Engineer: The target is a halocyanin domain-containing protein from Halorubrum. The site is mostly loops, with a short helix and some strand residues, and the binder is an 85-residue helical minibinder.

Target sequence: MRDSSRRALLAAAGTAGATALAGCADAVLPGAGGDDAGGSGDERVDRTGEETVAVDVGADDGFAYAPAHVRVDPGTTVVWEWTGKGGGHNVYAVDGSFESELVAEEGHTYERAFETPGTHEYVCTPHQTRGMRGSVKVVSPGDG

Starting binder: SSKKKIGRMVMDFRPDFLREKFGVDEGEIDLTEKTVDELYDYVMKKFEKMGGLSSDNRAFVRDNFRRMKRNVRKLAEIEAKAAAQ

The two are predicted to dock like this:
């Protein structure tokens, strides 16, 4: 039971747990902070060099963002545009830093400029259990 | 930041919650107000077993779930209006 308790403590919300969750995932996967060598990183679309990046809300079967995962430079404005598919949607940051209205209307837009380097994850609040998620990765100034 | 880590952990608990409470994977059910309340209880129990949350992080999680419940309610209103037409 000591291994389970120790492993649970390392995975817990405490200092070791929080560090292990973020750090272990990043440290274990080569390029986790940048590129995935052969993994799902192919879903992150490179939009560096663009001043404005469009993301559809309600793509595919109506329960997706397209592109779901983008890479941008600091200062890029991301414009989410509702397609009218899949009913009501929003854009809600998992860290609470931004939230759009929840609307169903085709042509509704929400936009935000992204300055802070790092990955900004978001969900459609009511459809998060359908996997309706996205992210904006803002590159570090030295990477661009 | 600690809010980014906490928010990600809340998101990561959902697949386990769905499997344990409903026997389903992601993509099979939508959230309801009741399910949001059940998820909140599940998440808070997970954090307590992990040593608990600071008061600031606890308030963040509570606010996150309050907003989630509001948005689920608004979706239900949108769907009800569409069905009445």
């Amino acid at each position: 039971m000591r291994d389970s308790s120790r492993r649970a403590l390392l995975a817990a919300a405490g200092t070791a747990g929080a560090t292990a969750l973020a750090g272990c995932a990043d440290a274990v996967l080569p390029g986790a902070g940048g590129d995935d060598a052969g993994g799902s990183g192919d879903e992150r679309v490179d939009r560096t060099g663009e001043e404005t990046v469009a993301v559809d809300v309600g793509a595919d079967d109506g329960f997706a963002y397209a592109p779901a995962h983008v890479r941008v430079d600091p200062g890029t404005t991301v414009v989410w545009e509702w397609t009218g598919k899949g009913g009501g949607h929003n854009v809600y940051a998992v860290d609470g830093s931004f939230e759009s209205e929840l609307v169903a209307e085709e042509g509704h837009t929400y936009e935000r400029a992204f300055e802070t380097p790092g990955t900004h994850e978001y969900v459609c609040t009511p459809h998060q259990t359908r996997g309706m998620r996205g992210s904006v990765k803002v590159v570090s100034p030295g990477d661009g | 930041s600690s809010k980014k880590k906490i928010g990600r952990m809340v998101m990561d608990f959902r697949p386990d919650f769905l499997r344990e409470k409903f026997g389903v994977d992601e993509g099979e059910i939508d959230l309801t107000e009741k399910t949001v309340d059940e998820l909140y209880d599940y998440v808070m129990k997970k954090f307590e077993k992990m040593g608990g949350l600071s008061s600031d992080n606890r308030a963040f999680v509570r606010d996150n779930f309050r907003r989630m419940k509001r948005n689920v309610r608004k979706l239900a209103e949108i769907e009800a209006k569409a069905a009445a037409q």

Analyst: The structures and binding effects described here may be plausible, but all are computed rather than measured. Mutations are always in the binder, and each variant is compared with the parent sequence, the best design so far.

Engineer: What happens with K4L, D30S and I78R?

Analyst: K4 in helix 1 hydrogen-bonds to target T119's backbone, loop residue D30 forms a salt bridge with target R130, and I78 in helix 3 rests against target L102. Predicted binding is far weaker, with no reliable placement of the binder. Lost polar pairing or a new charge beside leucine could be responsible.

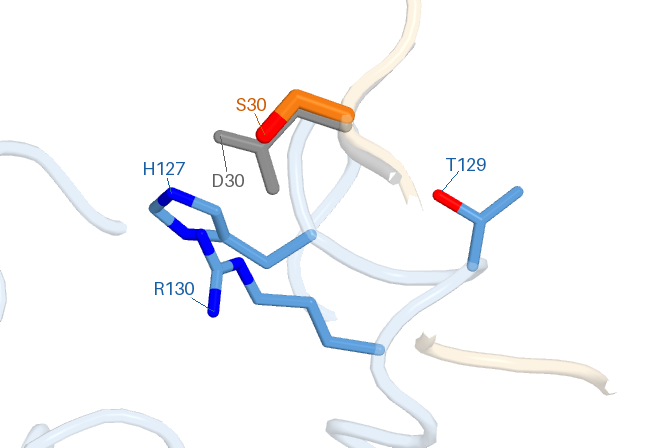
D30S overlaid on the parent's pose near target H127, T129 and R130, with the old side chain gray, the new orange and target residues blue. Each close-up shows one of several predicted models, with close polar atoms joined by dashes; a bond that most other predictions lack is treated as absent in the text.

Engineer: And M11L, K34E and L75H?

Analyst: M11 in helix 1 touches target V94, V123 and R133, K34 in helix 2 has no steady partner, and L75 in helix 3 meets target G88, P126 and H127. The variant is predicted to bind more tightly and becomes the parent sequence. L11 gives up target V94, and H75 exchanges target H127 for L102. Binder L31 takes over from V72 against target P126 and gains a backbone hydrogen bond to target T129. Better seating of the loop may explain the gain, though no mutation is isolated.

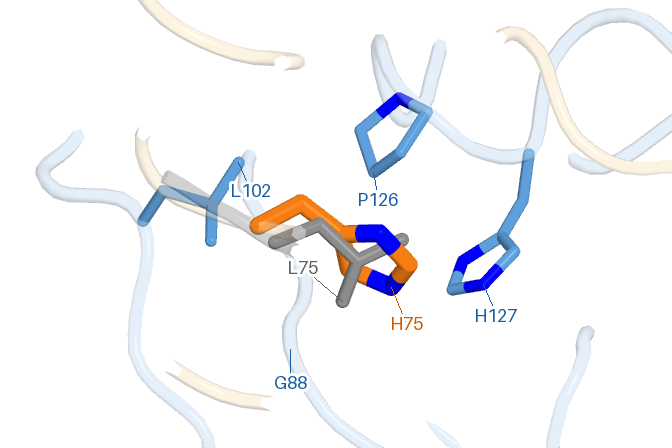
L75H beside target G88, L102, P126 and H127.

Engineer: What about L18Q, V72M and K74F?

Analyst: L18 in helix 1 contacts target T129. In helix 3, V72 grazes target T125 and P126, and K74 lies against target L102. The modelled interface deteriorates sharply, leaving no dependable pose. Bulkier side chains might crowd helix 3, but there are no contacts to confirm that.

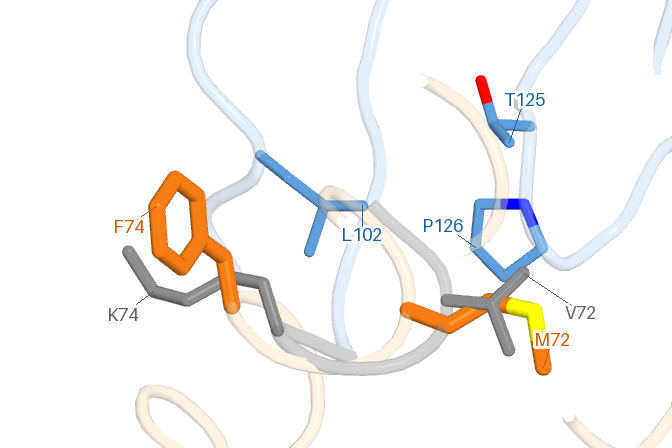
K74F and V72M overlaid on the parent's pose near target L102, T125 and P126.

Engineer: How do L11Y, I29Y and N71W fare?

Analyst: L11 touches target V123 and R133, and the loop backbone at I29 bonds to target T129. N71 in helix 3 hydrogen-bonds to target E99 and contacts L102 and T125. Predicted binding is about the same, so the parent stays. Those contacts persist, while Y11 adds a hydrogen bond to target R133 and W71 reaches target E101. There seems to be room for rings, without a net benefit.

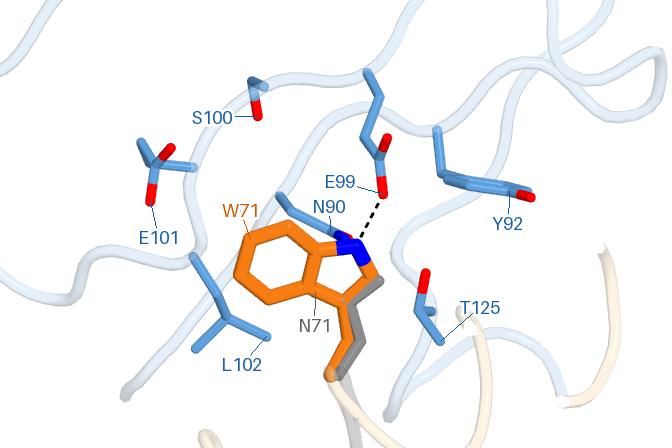
N71W among target N90, Y92, E99, E101, L102 and T125, with the parent overlaid.

Engineer: What do L31A and N64L do?

Analyst: L31 nestles against target P126, Q128 and T129, while N64 in helix 3 only brushes target Y92 and V94. This variant is predicted to bind more weakly. A31 keeps the backbone hydrogen bonds but packs only against target P126, and binder N71 and H75 lose target L102. L64 gains contact with target Y92, which probably cannot make up for the lost packing.

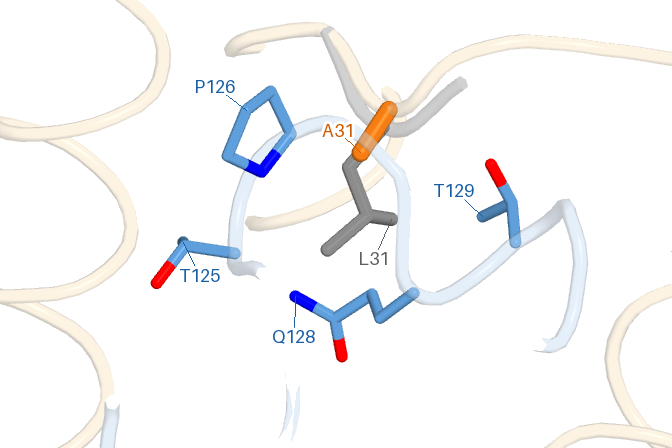
L31A beside target T125, P126, Q128 and T129, with the parent overlaid.

Engineer: And F60E with R67E, both in helix 3?

Analyst: F60 leans on target D95, while R67 lies against target Y92 and forms a salt bridge with E99. Predicted binding is much weaker. E60 has no steady partner, and E67 retains target Y92 but puts a negative charge near E99. This acidic patch likely repels the glutamates.

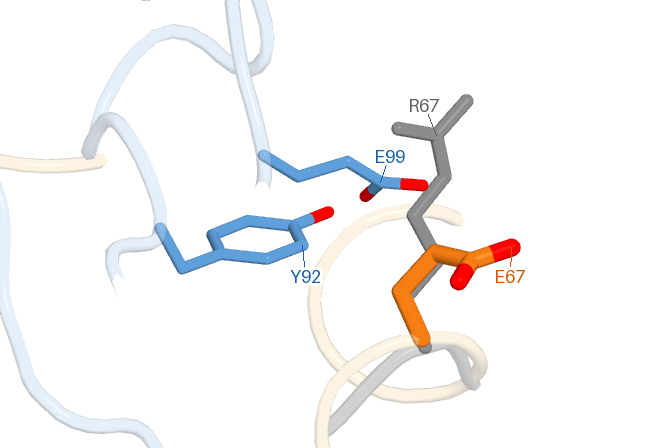
R67E beside target Y92 and E99, with the parent overlaid.

Engineer: What comes of D12E and E26I?

Analyst: D12 in helix 1 makes no lasting contact. Loop residue E26 touches target T129 and G131 and pairs with R133. The modelled interface improves, and both mutations carry forward. E12 remains unengaged, and I26 keeps only target T129. A nonpolar group may suit that threonine's methyl, but the contacts do not really explain a gain that costs a salt bridge.

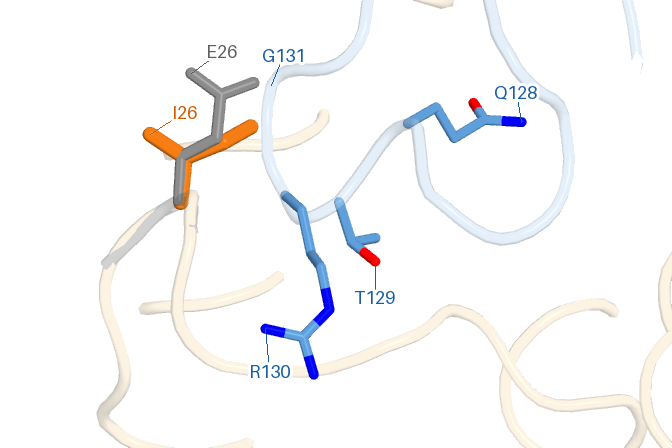
E26I near target Q128, T129, R130 and G131, with the parent overlaid.

Engineer: How about G27N and R67H?

Analyst: G27 in the loop bonds backbone to backbone with target T129. R67 hydrogen-bonds to target Y92 and pairs with E99. The variant is predicted to bind far more weakly and has no convincing bound arrangement. The loop may need glycine's flexibility, and histidine, shorter and mostly neutral, probably replaces arginine poorly.

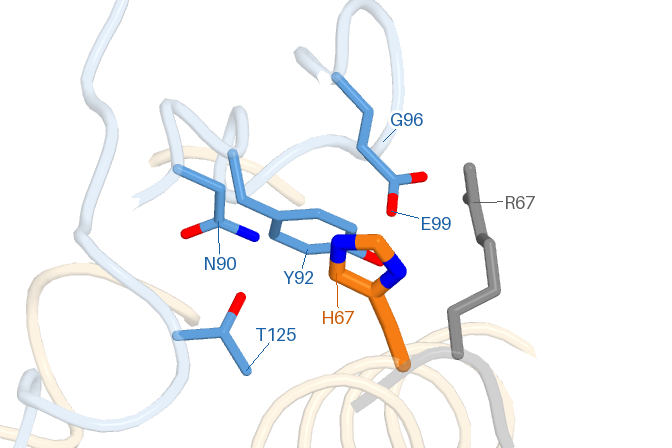
R67H overlaid on the parent's pose near target N90, Y92, G96, E99 and T125.

Engineer: And L31Q with R67Y?

Analyst: L31 sits against target P126, Q128 and T129, and R67 engages target Y92 and E99. Predicted binding is far weaker, and the binder's position is uncertain. Making a nonpolar anchor polar could cause this, as could removing the positive charge facing target E99.

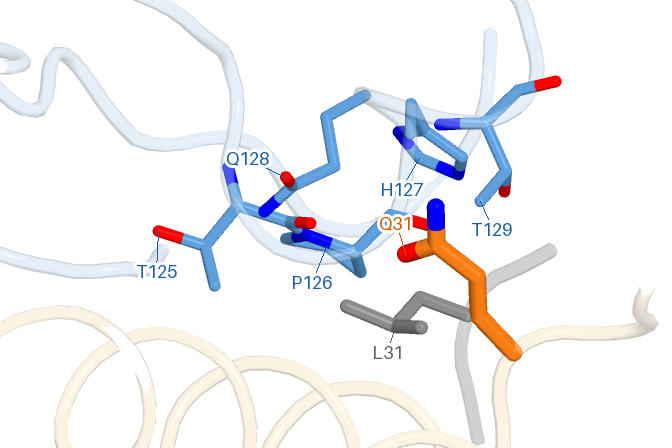
L31Q overlaid on the parent's pose beside target T125 through T129.

Engineer: What is the effect of M9F, L18F and F60L?

Analyst: M9 in helix 1 has no regular partner, L18 touches target T129, and F60 touches target D95. The modelled interface deteriorates greatly. The binder shifts, with F9 meeting target V28 and L29, outside the site. F18 keeps target T129, but L60 loses target D95 and binder L31 loses its hydrogen bond to target T129. The new rings may draw helix 1 out of place.

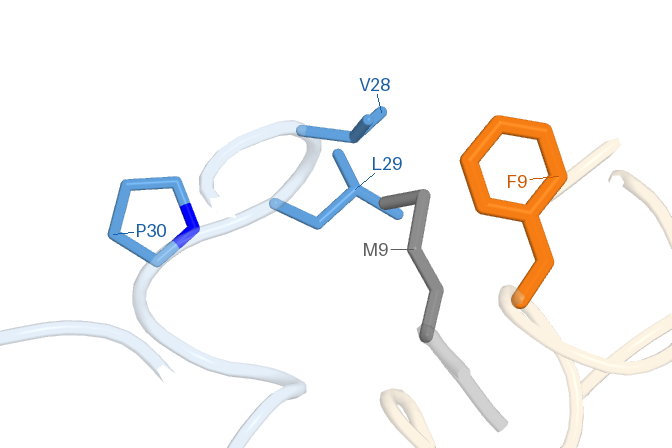
M9F beside target V28, L29 and P30.

Engineer: What about I26V, H75I and E79D?

Analyst: I26 contacts target T129, H75 contacts target G88, L102 and P126, and E79 in helix 3 skims target G87 and G88. Predicted binding is much weaker. I75 keeps the same partners, but V26 and D79 make only glancing contact. In the shifted pose, binder L31 loses its backbone bond to target P126, and binder R70 its salt bridge to target E99. Shorter side chains, or isoleucine's branching within a helix, may unsettle the fit.

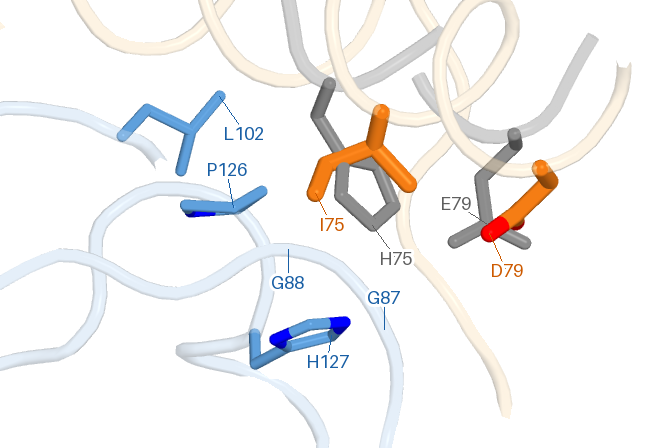
H75I and E79D near target G87, G88, L102, P126 and H127.

Engineer: And R8T, E12D and D30K?

Analyst: R8 in helix 1 pairs with target E121, E12 is unengaged, and D30 pairs with target R130. The variant is predicted to bind far more weakly. T8 and K30 lose their partners, and although D12 pairs with target R133, the pose moves and binder L31 loses its backbone hydrogen bonds. Repulsion between K30 and target R130 plausibly dislodges the loop.

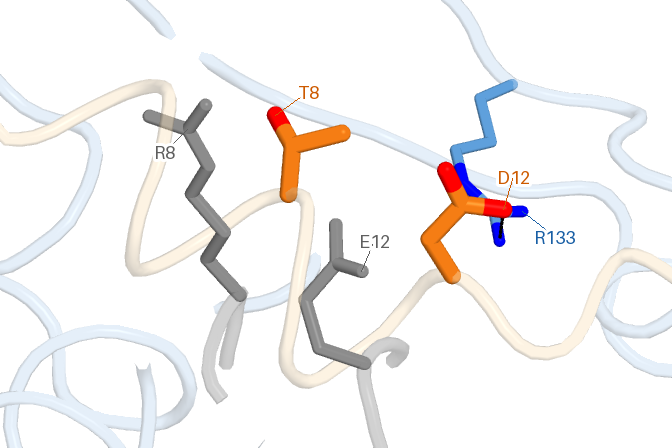
R8T and E12D with target R133 and the parent overlaid.

Engineer: How do K4A, R14M and N64Q fare?

Analyst: K4 bonds to target T119's backbone. R14 in helix 1 bonds to target Q128's backbone but sits near the similarly charged target R133. N64 hydrogen-bonds to target Y92. Predicted binding is stronger, making this the parent sequence. A4 scarcely reaches the target, M14 lies against target Q128 and T129, and Q64 both bonds to and rests on target Y92. Binder K3, L11 and G27 gain contacts with target D95, Q128 and R130, respectively. Relieved repulsion and glutamine's longer reach may both contribute.

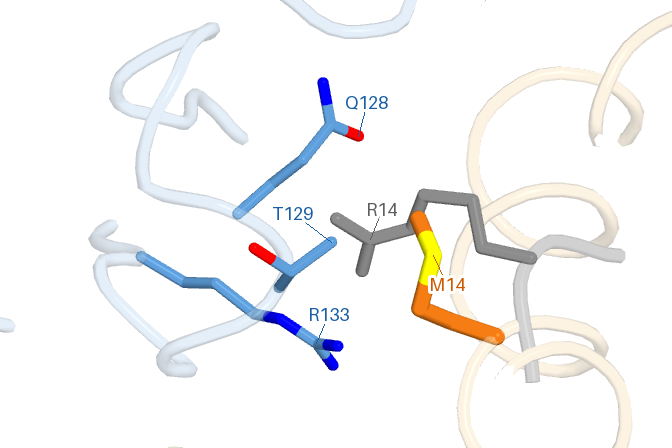
R14M beside target Q128, T129 and R133.

Engineer: What happens with K5E, R8E and H75W?

Analyst: K5 in helix 1 has no steady contact, R8 pairs with target E121, and H75 meets target G88, L102 and P126. Predicted binding is essentially unchanged, so the parent stays. The pose shifts, with E8 near the like charge of target E121, W75 adding target H127, and binder E79 bonding to target G88's backbone. Those gains may offset the repulsion, or the salt bridge may matter little.

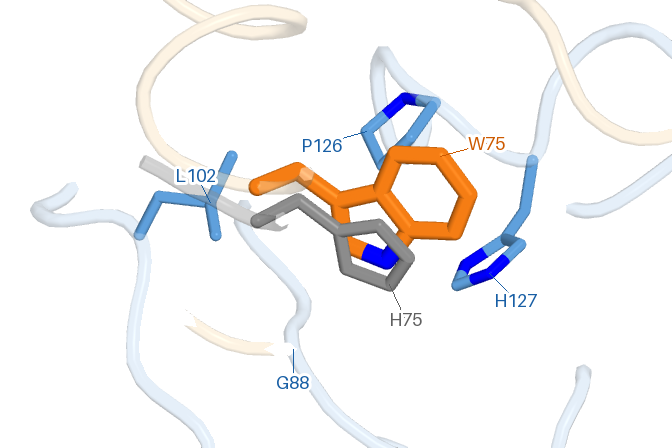
H75W beside target G88, L102, P126 and H127.

Engineer: And R19K, G52Y and K74R?

Analyst: Neither R19 in helix 1 nor G52 in a loop holds on to the target, while K74 touches target L102. The modelled interface holds level, and the mutations are not kept. K19 and Y52 remain unengaged, and R74 retains target L102, probably because arginine offers a similar hydrocarbon stem.

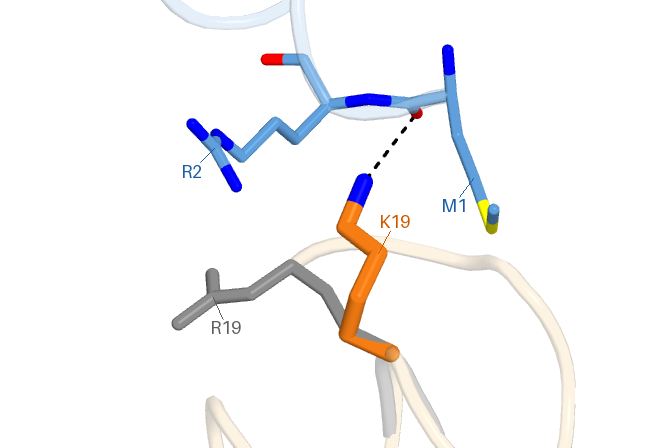
R19K with target M1 and R2 and the parent overlaid.

Engineer: What do D30Q, K46H and E79Q do?

Analyst: D30 pairs with target R130, K46 in helix 2 has no stable partner, and E79 grazes target G87 and G88. Predicted binding is far weaker, with no trustworthy pose. Neutralizing D30 is the likeliest cause, since the other positions contribute so little contact.

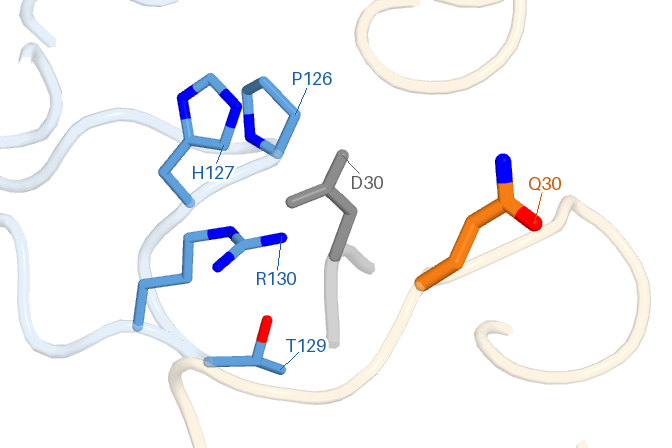
D30Q overlaid on the parent's pose near target P126, H127, T129 and R130.

Engineer: How about K5N and L18A?

Analyst: K5 is unengaged, and L18 touches target T129. The variant is predicted to bind about as tightly, and the parent stays. Neither new residue makes steady contact, and as the pose shifts, binder M14 loses target T129 and binder G27 loses its backbone bonds. The contacts do not explain this tolerance, but L18's packing appears dispensable.

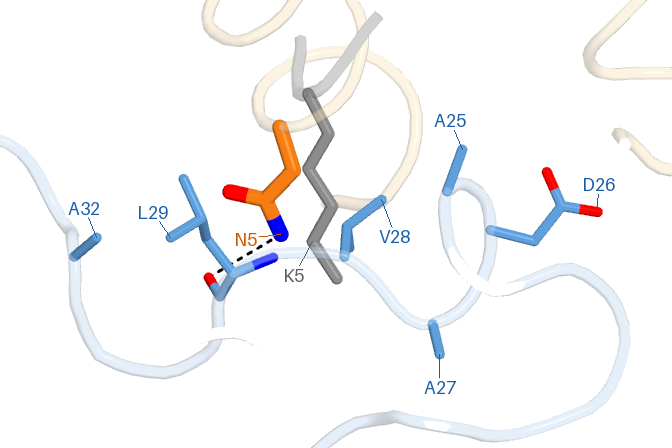
K5N with target A25 through L29 and A32.

Engineer: Which design is best overall?

Analyst: The one carrying K4A, M11L, D12E, R14M, E26I, K34E, N64Q and L75H. It is predicted to bind far more tightly than the starting binder, with a confidently modelled interface.

Final binder: SSKAKIGRMVLEFMPDFLREKFGVDIGEIDLTEETVDELYDYVMKKFEKMGGLSSDNRAFVRDQFRRMKRNVRKHAEIEAKAAAQ

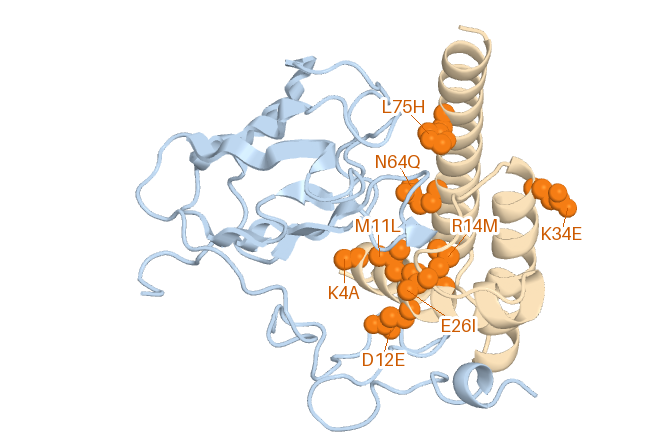
The final complex, with the target pale blue, the binder pale orange and side chains that differ from the start as orange spheres.

Engineer: What does this target want from a binder?

Analyst: The predictions favor a loop whose backbone bonds to target P126 and T129, with leucine at binder position 31 for packing and an acid at 30 facing target R130. On helix 3, they favor positive R67 and R70 toward target E99, an amide at 64 against target Y92, and F60 on target D95. Binder positions 71 and 75 cover the surface around target L102 and accept large rings. Near target Q128, T129 and R133, the preferred design has nonpolar side chains at 11, 14 and 26.

They disfavor removing D30's charge, shrinking L31 or making it polar, replacing R67 or possibly G27, and pointing acids at target D95 and E99. Because every variant combines mutations, these preferences for individual positions remain inferences.